The site addressed here, on the sigma-G inhibitor Gin from Bacillales, posed a mixed chemical problem. Aspartate and glutamate side chains lay close to exposed tryptophans and aliphatic patches, so a binder had to accommodate charged and nonpolar surface within one footprint. All structures and binding outcomes described here came from computational prediction, and none was measured.

Target sequence: MTSIIDRMISINNYKNKVKWCVICDQGWVEILKEAKSNKLILCCSECESTWEHPNYVHNAEKASSTDELLVEPDDDEIKHWEKYIIER

Starting antibody Fv: VH: EVQLVESGGGLVQPGGSLRLSCAASGFTFSDYAMHWVRQAPGQGLEWVAYISGYTGSTSYADSVKGRFTISADTSKNTAYLQMNSLRAEDTAVYYCARGSSSVGVSRRRQRESYWGQGTLVTVSS VL: DIQMTQSPSSLSASVGDRVTITCRASQSIGSSLAWYQQKPGKAPKLLIYSASRLASGVPSRFSGSRSGTDFTLTISSLQPEDFATYYCQQWNYRSGRWTFGQGTKVEIK

Computed backbone of the complex, before any changes:
Amino acid sequence: MTSIIDRMISINNYKNKVKWCVICDQGWVEILKEAKSNKLILCCSECESTWEHPNYVHNAEKASSTDELLVEPDDDEIKHWEKYIIER
Amino acid sequence: EVQLVESGGGLVQPGGSLRLSCAASGFTFSDYAMHWVRQAPGQGLEWVAYISGYTGSTSYADSVKGRFTISADTSKNTAYLQMNSLRAEDTAVYYCARGSSSVGVSRRRQRESYWGQGTLVTVSS
Amino acid sequence: DIQMTQSPSSLSASVGDRVTITCRASQSIGSSLAWYQQKPGKAPKLLIYSASRLASGVPSRFSGSRSGTDFTLTISSLQPEDFATYYCQQWNYRSGRWTFGQGTKVEIK
Repeated sequence: MTSIIDRMISINNYKNKVKWCVICDQGWVEILKEAKSNKLILCCSECESTWEHPNYVHNAEKASSTDELLVEPDDDEIKHWEKYIIER
Repeated sequence: EVQLVESGGGLVQPGGSLRLSCAASGFTFSDYAMHWVRQAPGQGLEWVAYISGYTGSTSYADSVKGRFTISADTSKNTAYLQMNSLRAEDTAVYYCARGSSSVGVSRRRQRESYWGQGTLVTVSS
Repeated sequence: DIQMTQSPSSLSASVGDRVTITCRASQSIGSSLAWYQQKPGKAPKLLIYSASRLASGVPSRFSGSRSGTDFTLTISSLQPEDFATYYCQQWNYRSGRWTFGQGTKVEIK
């Protein structure tokens, strides 16, 4: 069962994973938030390709980029996208 | 705490083989890509290979293609570099490195780098 | 293949100096460039990613910039702990390859 070390591993892992990145094959696309606008965004942790909605993350042609500061959203903020999150 | 520990380096004759290990802890291994980077004495950094933790896809530098094989055992959180047909120019410190972290400080997103301490491989008659 | 031409290969500077190191990519790479610091006997440490963003724990005297395919690392006021070798690194995430510049050794004058 989960130990304190396993919880520490969990803390240091991706949160809110949606899809393994189709662009770079080296990181997870996860739900993040633009710090200024509070808009949710999908972003790959490695190549930083972005998508506007979880439905588009499989589509490399819909990928874009951003220079905005991205932060972790709260669980309440992502509630309407919980169904897209792969097991935490 | 994320840790990467390389092992398996040593002295080997040209044409010989060696298997390096990169033992990882503090993160879910299958969520990242793992890279090997080497540095010959007094020289710069040279990327060697990567393995995708999720798909198992691999890529190699042209200088090692066909001689080196990167692999992973997710049950042991360990990446391996099998080095065959070793040459004098393969002499280097070999580092393993994880793809960047997405965790930010105080809800701000910043990257960190995670590299092991390196293991020395010497290929000499 | 993408080539990274880093210059200078070495420089001598005094504490307090402004230091500038450049990398040129052989083709457009957008902002897919990082800068690393390495001290003797140690693994490289990430300073700058995405051309201009500071990595966690990196002092604000370090900055990065991009102009087309030219990338610059600047240390605004060199400190004793900054004497090291610096590498730019291109990240070709489509092929999975990393390409490093040849390095710039920053030495005390």

Residues marked HC or LC belong to the antibody's heavy or light chain, and unmarked residues belong to the target. Numbering is sequential along each chain. Each mutant was compared with the parent sequence, the best design up to that point, and mutations were carried forward only where stated.

The first mutant, HC p.Arg111Asn, replaced a CDR-H3 arginine that formed a salt bridge with Glu48 and hydrogen-bonded to the backbone of Ser45 and Glu46. It was predicted to bind worse, and no reliable pose emerged. Asparagine, short and neutral, probably could not span this acidic stretch.

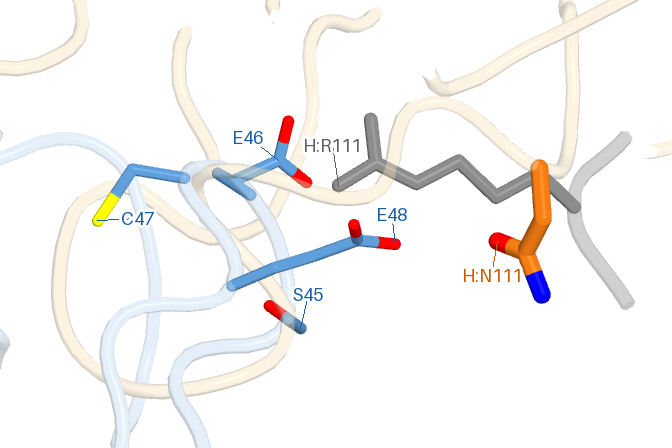
HC p.Arg111Asn overlaid on the parent pose near Ser45, Glu46 and Glu48, with the old side chain gray, the new one orange and target residues blue. Here and below, any dashes link polar atoms that lie close in one sampled model; the description keeps to bonds found in a majority of the models.

HC p.Tyr54Leu/p.Arg111Glu changed the same arginine together with a CDR-H2 tyrosine that lay against Trp20 and Trp28. The modelled interface deteriorated, leaving the binder's placement uncertain. Repulsion from Glu46 and Glu48 and reduced aromatic packing were both plausible causes, but could not be separated.

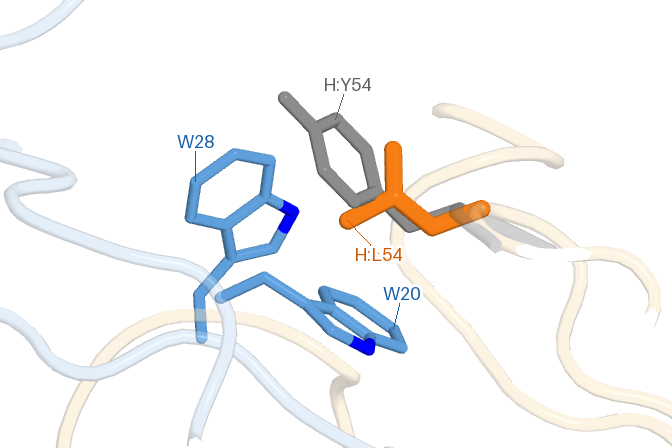
HC p.Tyr54Leu superimposed on the parent pose beside Trp20 and Trp28.

In CDR-H3, HC p.Val105Ser/p.Arg108Tyr altered a valine with no persistent target contact and an arginine that grazed Leu69, Leu70 and Val71. The pair was predicted to destabilize the complex. No dependable pose resulted, and the sparse original contacts did not explain why.

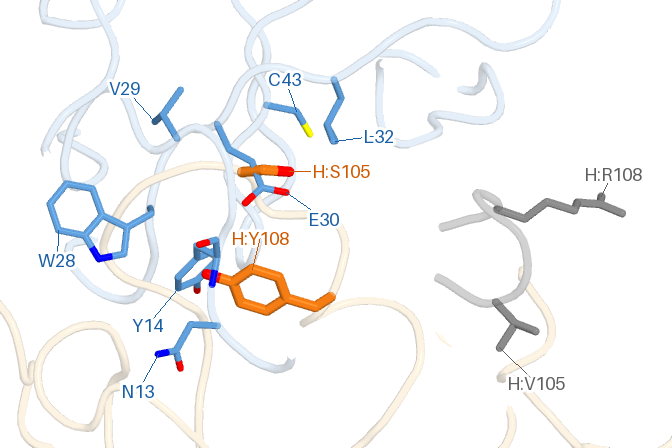
HC p.Val105Ser/p.Arg108Tyr laid onto the parent pose, with target residues including Tyr14, Trp28, Glu30 and Leu32.

HC p.Arg109Lys exchanged a CDR-H3 residue that formed salt bridges with Glu30 and Glu72, packed against Leu32 and shared a backbone hydrogen bond with Leu70. This mutant was predicted to bind worse and could not be placed with confidence. Positive charge alone appeared insufficient, perhaps because arginine's broad guanidinium group can engage two carboxylates more readily than lysine's amine.

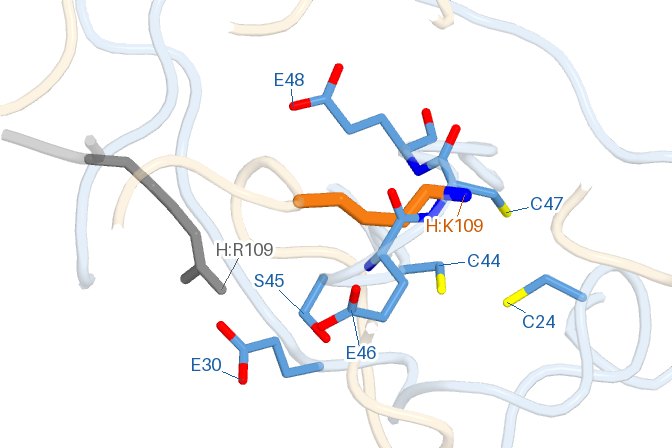
HC p.Arg109Lys overlaid on the parent pose, with target residues including Glu30, Glu46 and Glu48.

HC p.Phe27Trp/p.Tyr54Arg enlarged a CDR-H1 residue that brushed Asn13 and replaced the tyrosine resting on Trp20 and Trp28. The modelled interface deteriorated, with no well-defined pose. Arginine may have suited the tryptophans poorly, or the larger ring may have disturbed CDR-H1.

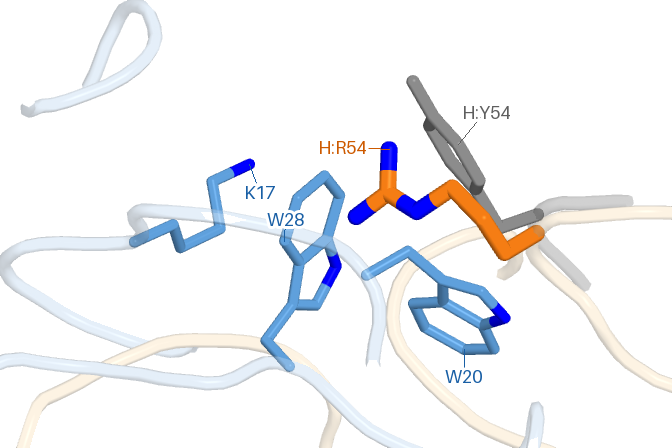
HC p.Phe27Trp/p.Tyr54Arg, showing the latter mutation on the parent pose near Lys17, Trp20 and Trp28.

The CDR-H2 serine changed by HC p.Ser57Tyr hydrogen-bonded to Asp25. The substitution was predicted to destabilize the complex, and the pose became uncertain. Tyrosine retains a hydroxyl but holds it much farther from the backbone, probably too far out to preserve that bond.

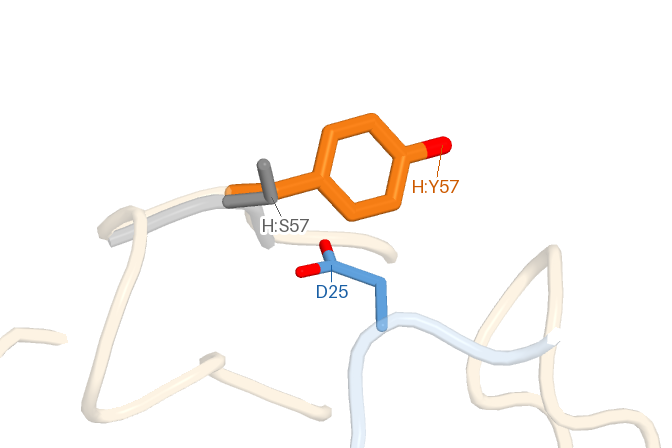
HC p.Ser57Tyr superimposed on the parent pose next to Asp25.

HC p.Ser52Ala/p.Ser100Ile removed two hydroxyls: the CDR-H2 serine hydrogen-bonded to the side chain and backbone of Asp25, and the CDR-H3 serine to Glu46. The mutant was predicted to bind far better and became the parent sequence. HC Ala52 packed against Trp20 and Asp25, whereas HC Ile100 only skimmed Ser45 and Glu46. The pose shifted, bringing HC Thr55 against Trp20 and HC Ser102 into a backbone hydrogen bond with Ser45, while the salt bridge from LC Arg53 to Glu48 was among the contacts lost. The new seating probably outweighed the lost polar bonds, although neither mutation could be credited alone.

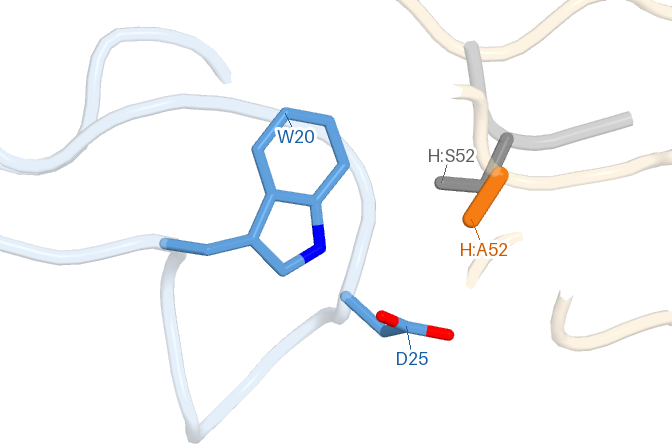
HC p.Ser52Ala beside Trp20 and Asp25.

HC p.Asp31Tyr replaced a CDR-H1 aspartate that formed a salt bridge with Lys17, hydrogen-bonded to Trp28 and packed against Tyr14 and Trp28. The modelled interface deteriorated. The tyrosine still touched Trp28 and reached Glu87 with a hydrogen bond, but this apparently did not compensate for losing the carboxylate's partners.

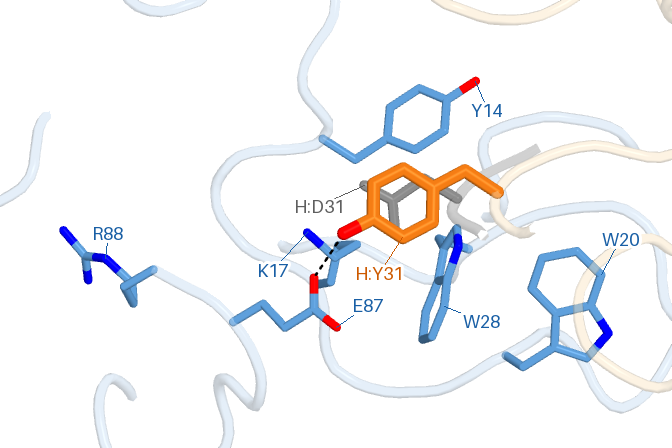
HC p.Asp31Tyr among target residues including Tyr14, Lys17, Trp28 and Glu87.

HC p.Ser106Gly removed a CDR-H3 side chain from a position in marginal contact with Asp6 and Glu72. The mutation was predicted to stabilize the complex and was carried forward. Glycine kept only a faint contact with Glu72, so the contacts did not explain the gain. Its backbone freedom may have let the loop settle more easily.

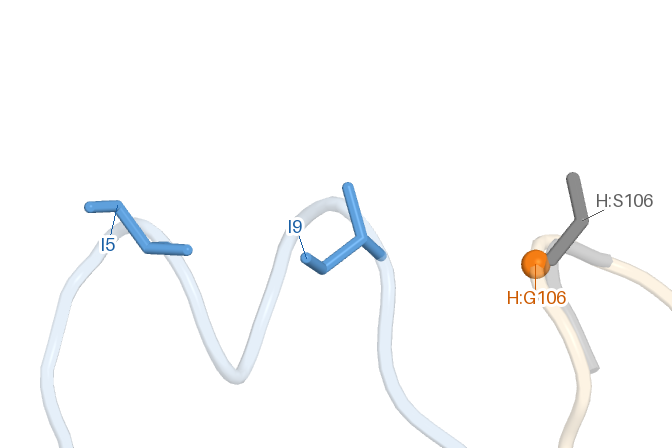
HC p.Ser106Gly with Ile5 and Ile9 of the target.

HC p.Arg111Tyr placed a ring where arginine still paired with Glu48 and bonded to the backbone of Ser45 and Glu46. Predicted binding was far worse. The tyrosine packed against Glu48 and hydrogen-bonded to it, but the salt bridge and both backbone bonds disappeared, as did the bond from HC Ser101 to Glu46. Together with the asparagine and glutamate mutants, this suggested a need for a long, cationic hydrogen-bond donor.

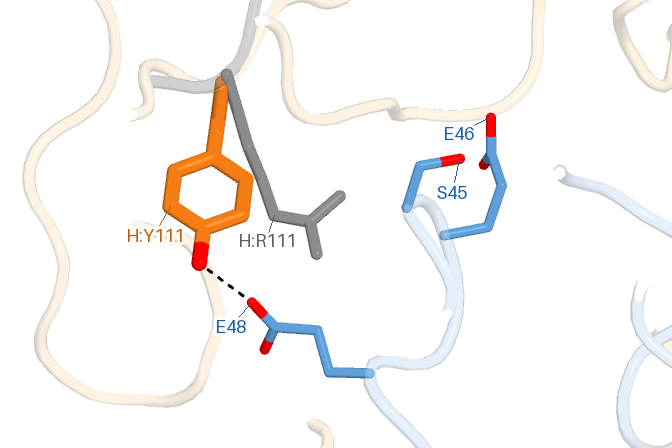
HC p.Arg111Tyr next to Ser45, Glu46 and Glu48.

HC p.Gly106Leu added a branched side chain to the glycine that lightly touched Glu72. The modelled interface deteriorated sharply. Leucine found no lasting target contact. The order of glycine, then serine, then leucine was consistent with a loop position favoring flexibility or minimal bulk.

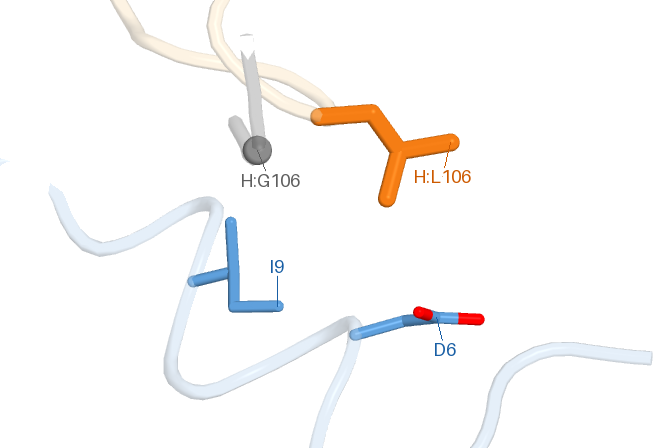
HC p.Gly106Leu with Asp6 and Ile9 of the target.

HC p.Asp31Tyr/p.Val103Thr changed the aspartate paired with Lys17 and a CDR-H3 valine that grazed Ile11 and Asn12. The combination was predicted to destabilize the complex severely. HC Tyr31 packed against Asn13, Lys17 and Trp28 and bonded to Glu87, while HC Thr103 kept the valine's light contacts. The backbone-to-backbone bond between HC Ser102 and Ser45 gave way to a side-chain bond. Loss of the salt bridge probably contributed again, but the threonine's share was unresolved because it was never tested alone.

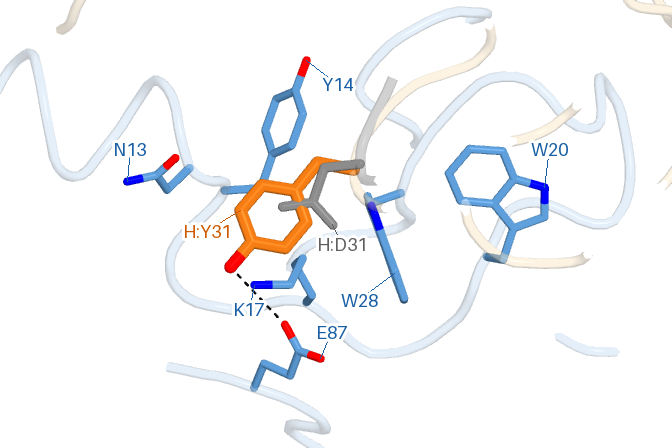
HC p.Asp31Tyr from the double mutant, near target residues including Asn13, Lys17, Trp28 and Glu87.

HC p.Ala52Arg lengthened the small CDR-H2 residue lying against Asp25. The mutant was predicted to bind far worse and had no credible pose. Although Asp25 offered a complementary charge, there was probably too little room for arginine between it and Trp20.

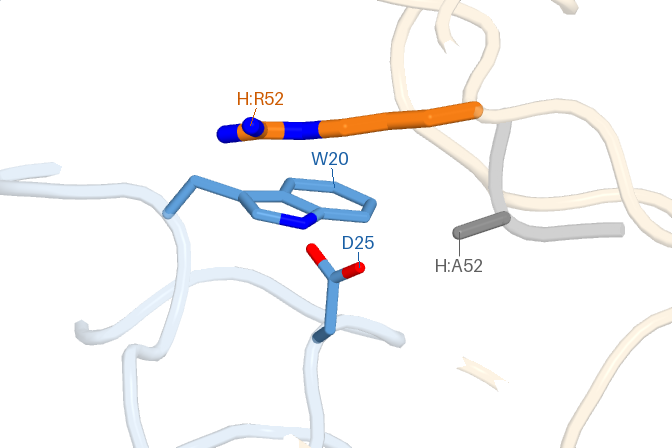
HC p.Ala52Arg laid onto the parent pose by Trp20 and Asp25.

With HC p.Tyr54Ile, the residue resting on Trp20 and Trp28 was changed on its own. The modelled interface deteriorated. Isoleucine still contacted both tryptophans, suggesting that a flat aromatic ring fitted them better than a branched aliphatic group. The earlier double mutants with leucine or arginine here were consistent with that reading.

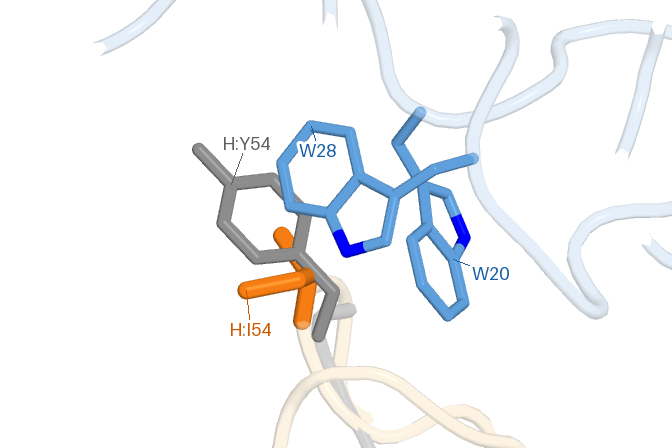
HC p.Tyr54Ile against Trp20 and Trp28.

HC p.Ser30Thr added a methyl group to a CDR-H1 residue that just reached Trp20. Predicted binding was essentially unchanged, and the parent sequence was retained. Threonine brushed Trp20 and Trp28, contacts apparently too peripheral to matter.

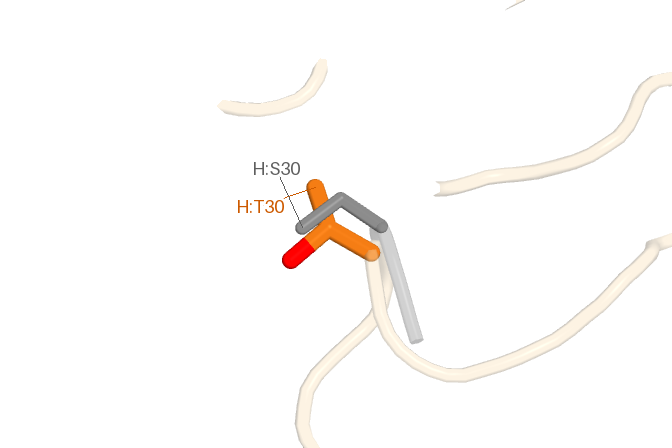
HC p.Ser30Thr, with no target residue close enough to be drawn.

HC p.Asp31Ala truncated the aspartate that engaged Tyr14, Lys17 and Trp28. The mutation was predicted to destabilize the complex greatly. Alanine made only glancing contact with Trp20 and Trp28, and a new bond from the LC Gly96 backbone to Gln26 did not compensate. Since both smaller and larger replacements fared worse, the carboxylate itself appeared to matter.

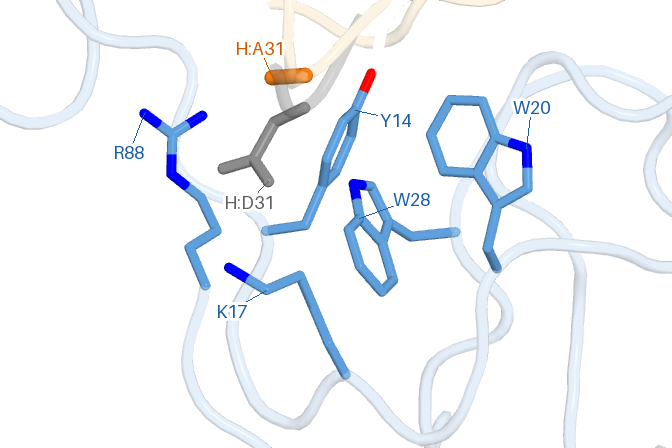
HC p.Asp31Ala among target residues including Tyr14, Lys17, Trp20 and Trp28.

HC p.Arg108Tyr replaced an arginine that had no consistent target contact in the current parent sequence. The modelled interface improved, and the mutation was carried forward. Tyrosine packed against Leu69 and Val71, and HC Val105 gained contact with Met8. The ring probably covered this aliphatic patch better than a charged side chain. The earlier result for HC p.Val105Ser/p.Arg108Tyr may therefore have reflected the valine substitution or the different parent sequence.

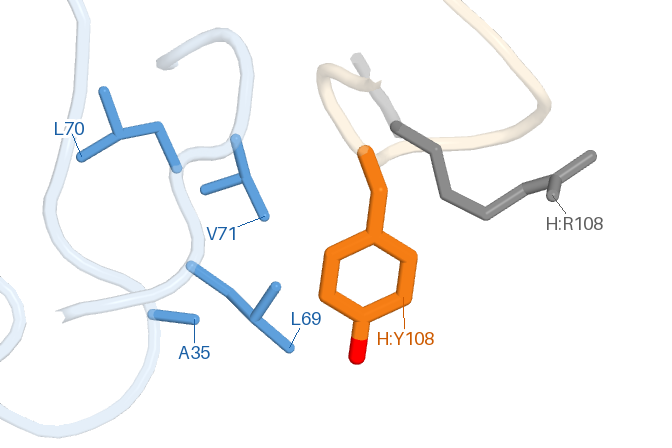
HC p.Arg108Tyr near Ala35, Leu69, Leu70 and Val71.

HC p.Arg109Tyr made the same exchange one position along, where arginine bridged Glu30 and Glu72, packed against Leu32 and Leu70, and bonded to the Leu70 backbone. This mutant was predicted to bind far worse, and no reliable pose was obtained. Tyrosine could form neither salt bridge, and the result, like that for lysine, pointed to a specific preference for guanidinium.

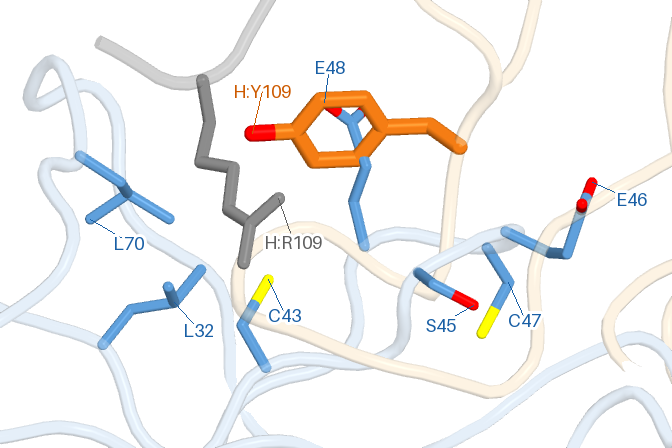
HC p.Arg109Tyr superimposed on the parent pose, with target residues including Leu32, Glu46, Glu48 and Leu70.

The best design overall carried HC p.Ser52Ala/p.Ser100Ile/p.Ser106Gly/p.Arg108Tyr with an unchanged LC. It had a confidently modelled interface and was predicted to bind far better than the starting antibody.

Final sequence: VH: EVQLVESGGGLVQPGGSLRLSCAASGFTFSDYAMHWVRQAPGQGLEWVAYIAGYTGSTSYADSVKGRFTISADTSKNTAYLQMNSLRAEDTAVYYCARGISSVGVGRYRQRESYWGQGTLVTVSS VL: DIQMTQSPSSLSASVGDRVTITCRASQSIGSSLAWYQQKPGKAPKLLIYSASRLASGVPSRFSGSRSGTDFTLTISSLQPEDFATYYCQQWNYRSGRWTFGQGTKVEIK

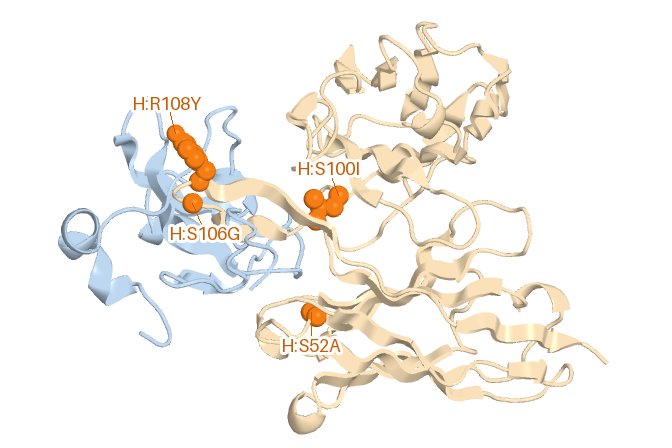
The whole final complex, with the target pale blue, the binder pale orange and side chains differing from the start as orange spheres.

Overall, the predictions favored three charged anchors: HC Arg109 between Glu30 and Glu72, HC Arg111 against Glu48 and the neighboring backbone, and HC Asp31 against Lys17 and Trp28. Every tested replacement at these positions was predicted to bind worse, even lysine at HC 109. Nonpolar patches favored aromatic rings, with HC Tyr54 on Trp20 and Trp28 and HC Tyr108 on Leu69 and Val71.

Elsewhere, the predictions mostly favored small residues: alanine at HC 52, serine at HC 57 for the bond to Asp25, and glycine at HC 106. Isoleucine at HC 100 was supported only in combination with HC Ala52, and HC 30 accepted serine or threonine. The changes the predictions argued against were adding bulk at HC 52, 57 or 106, giving up the ring at HC 54, and trading an established salt bridge for aromatic packing.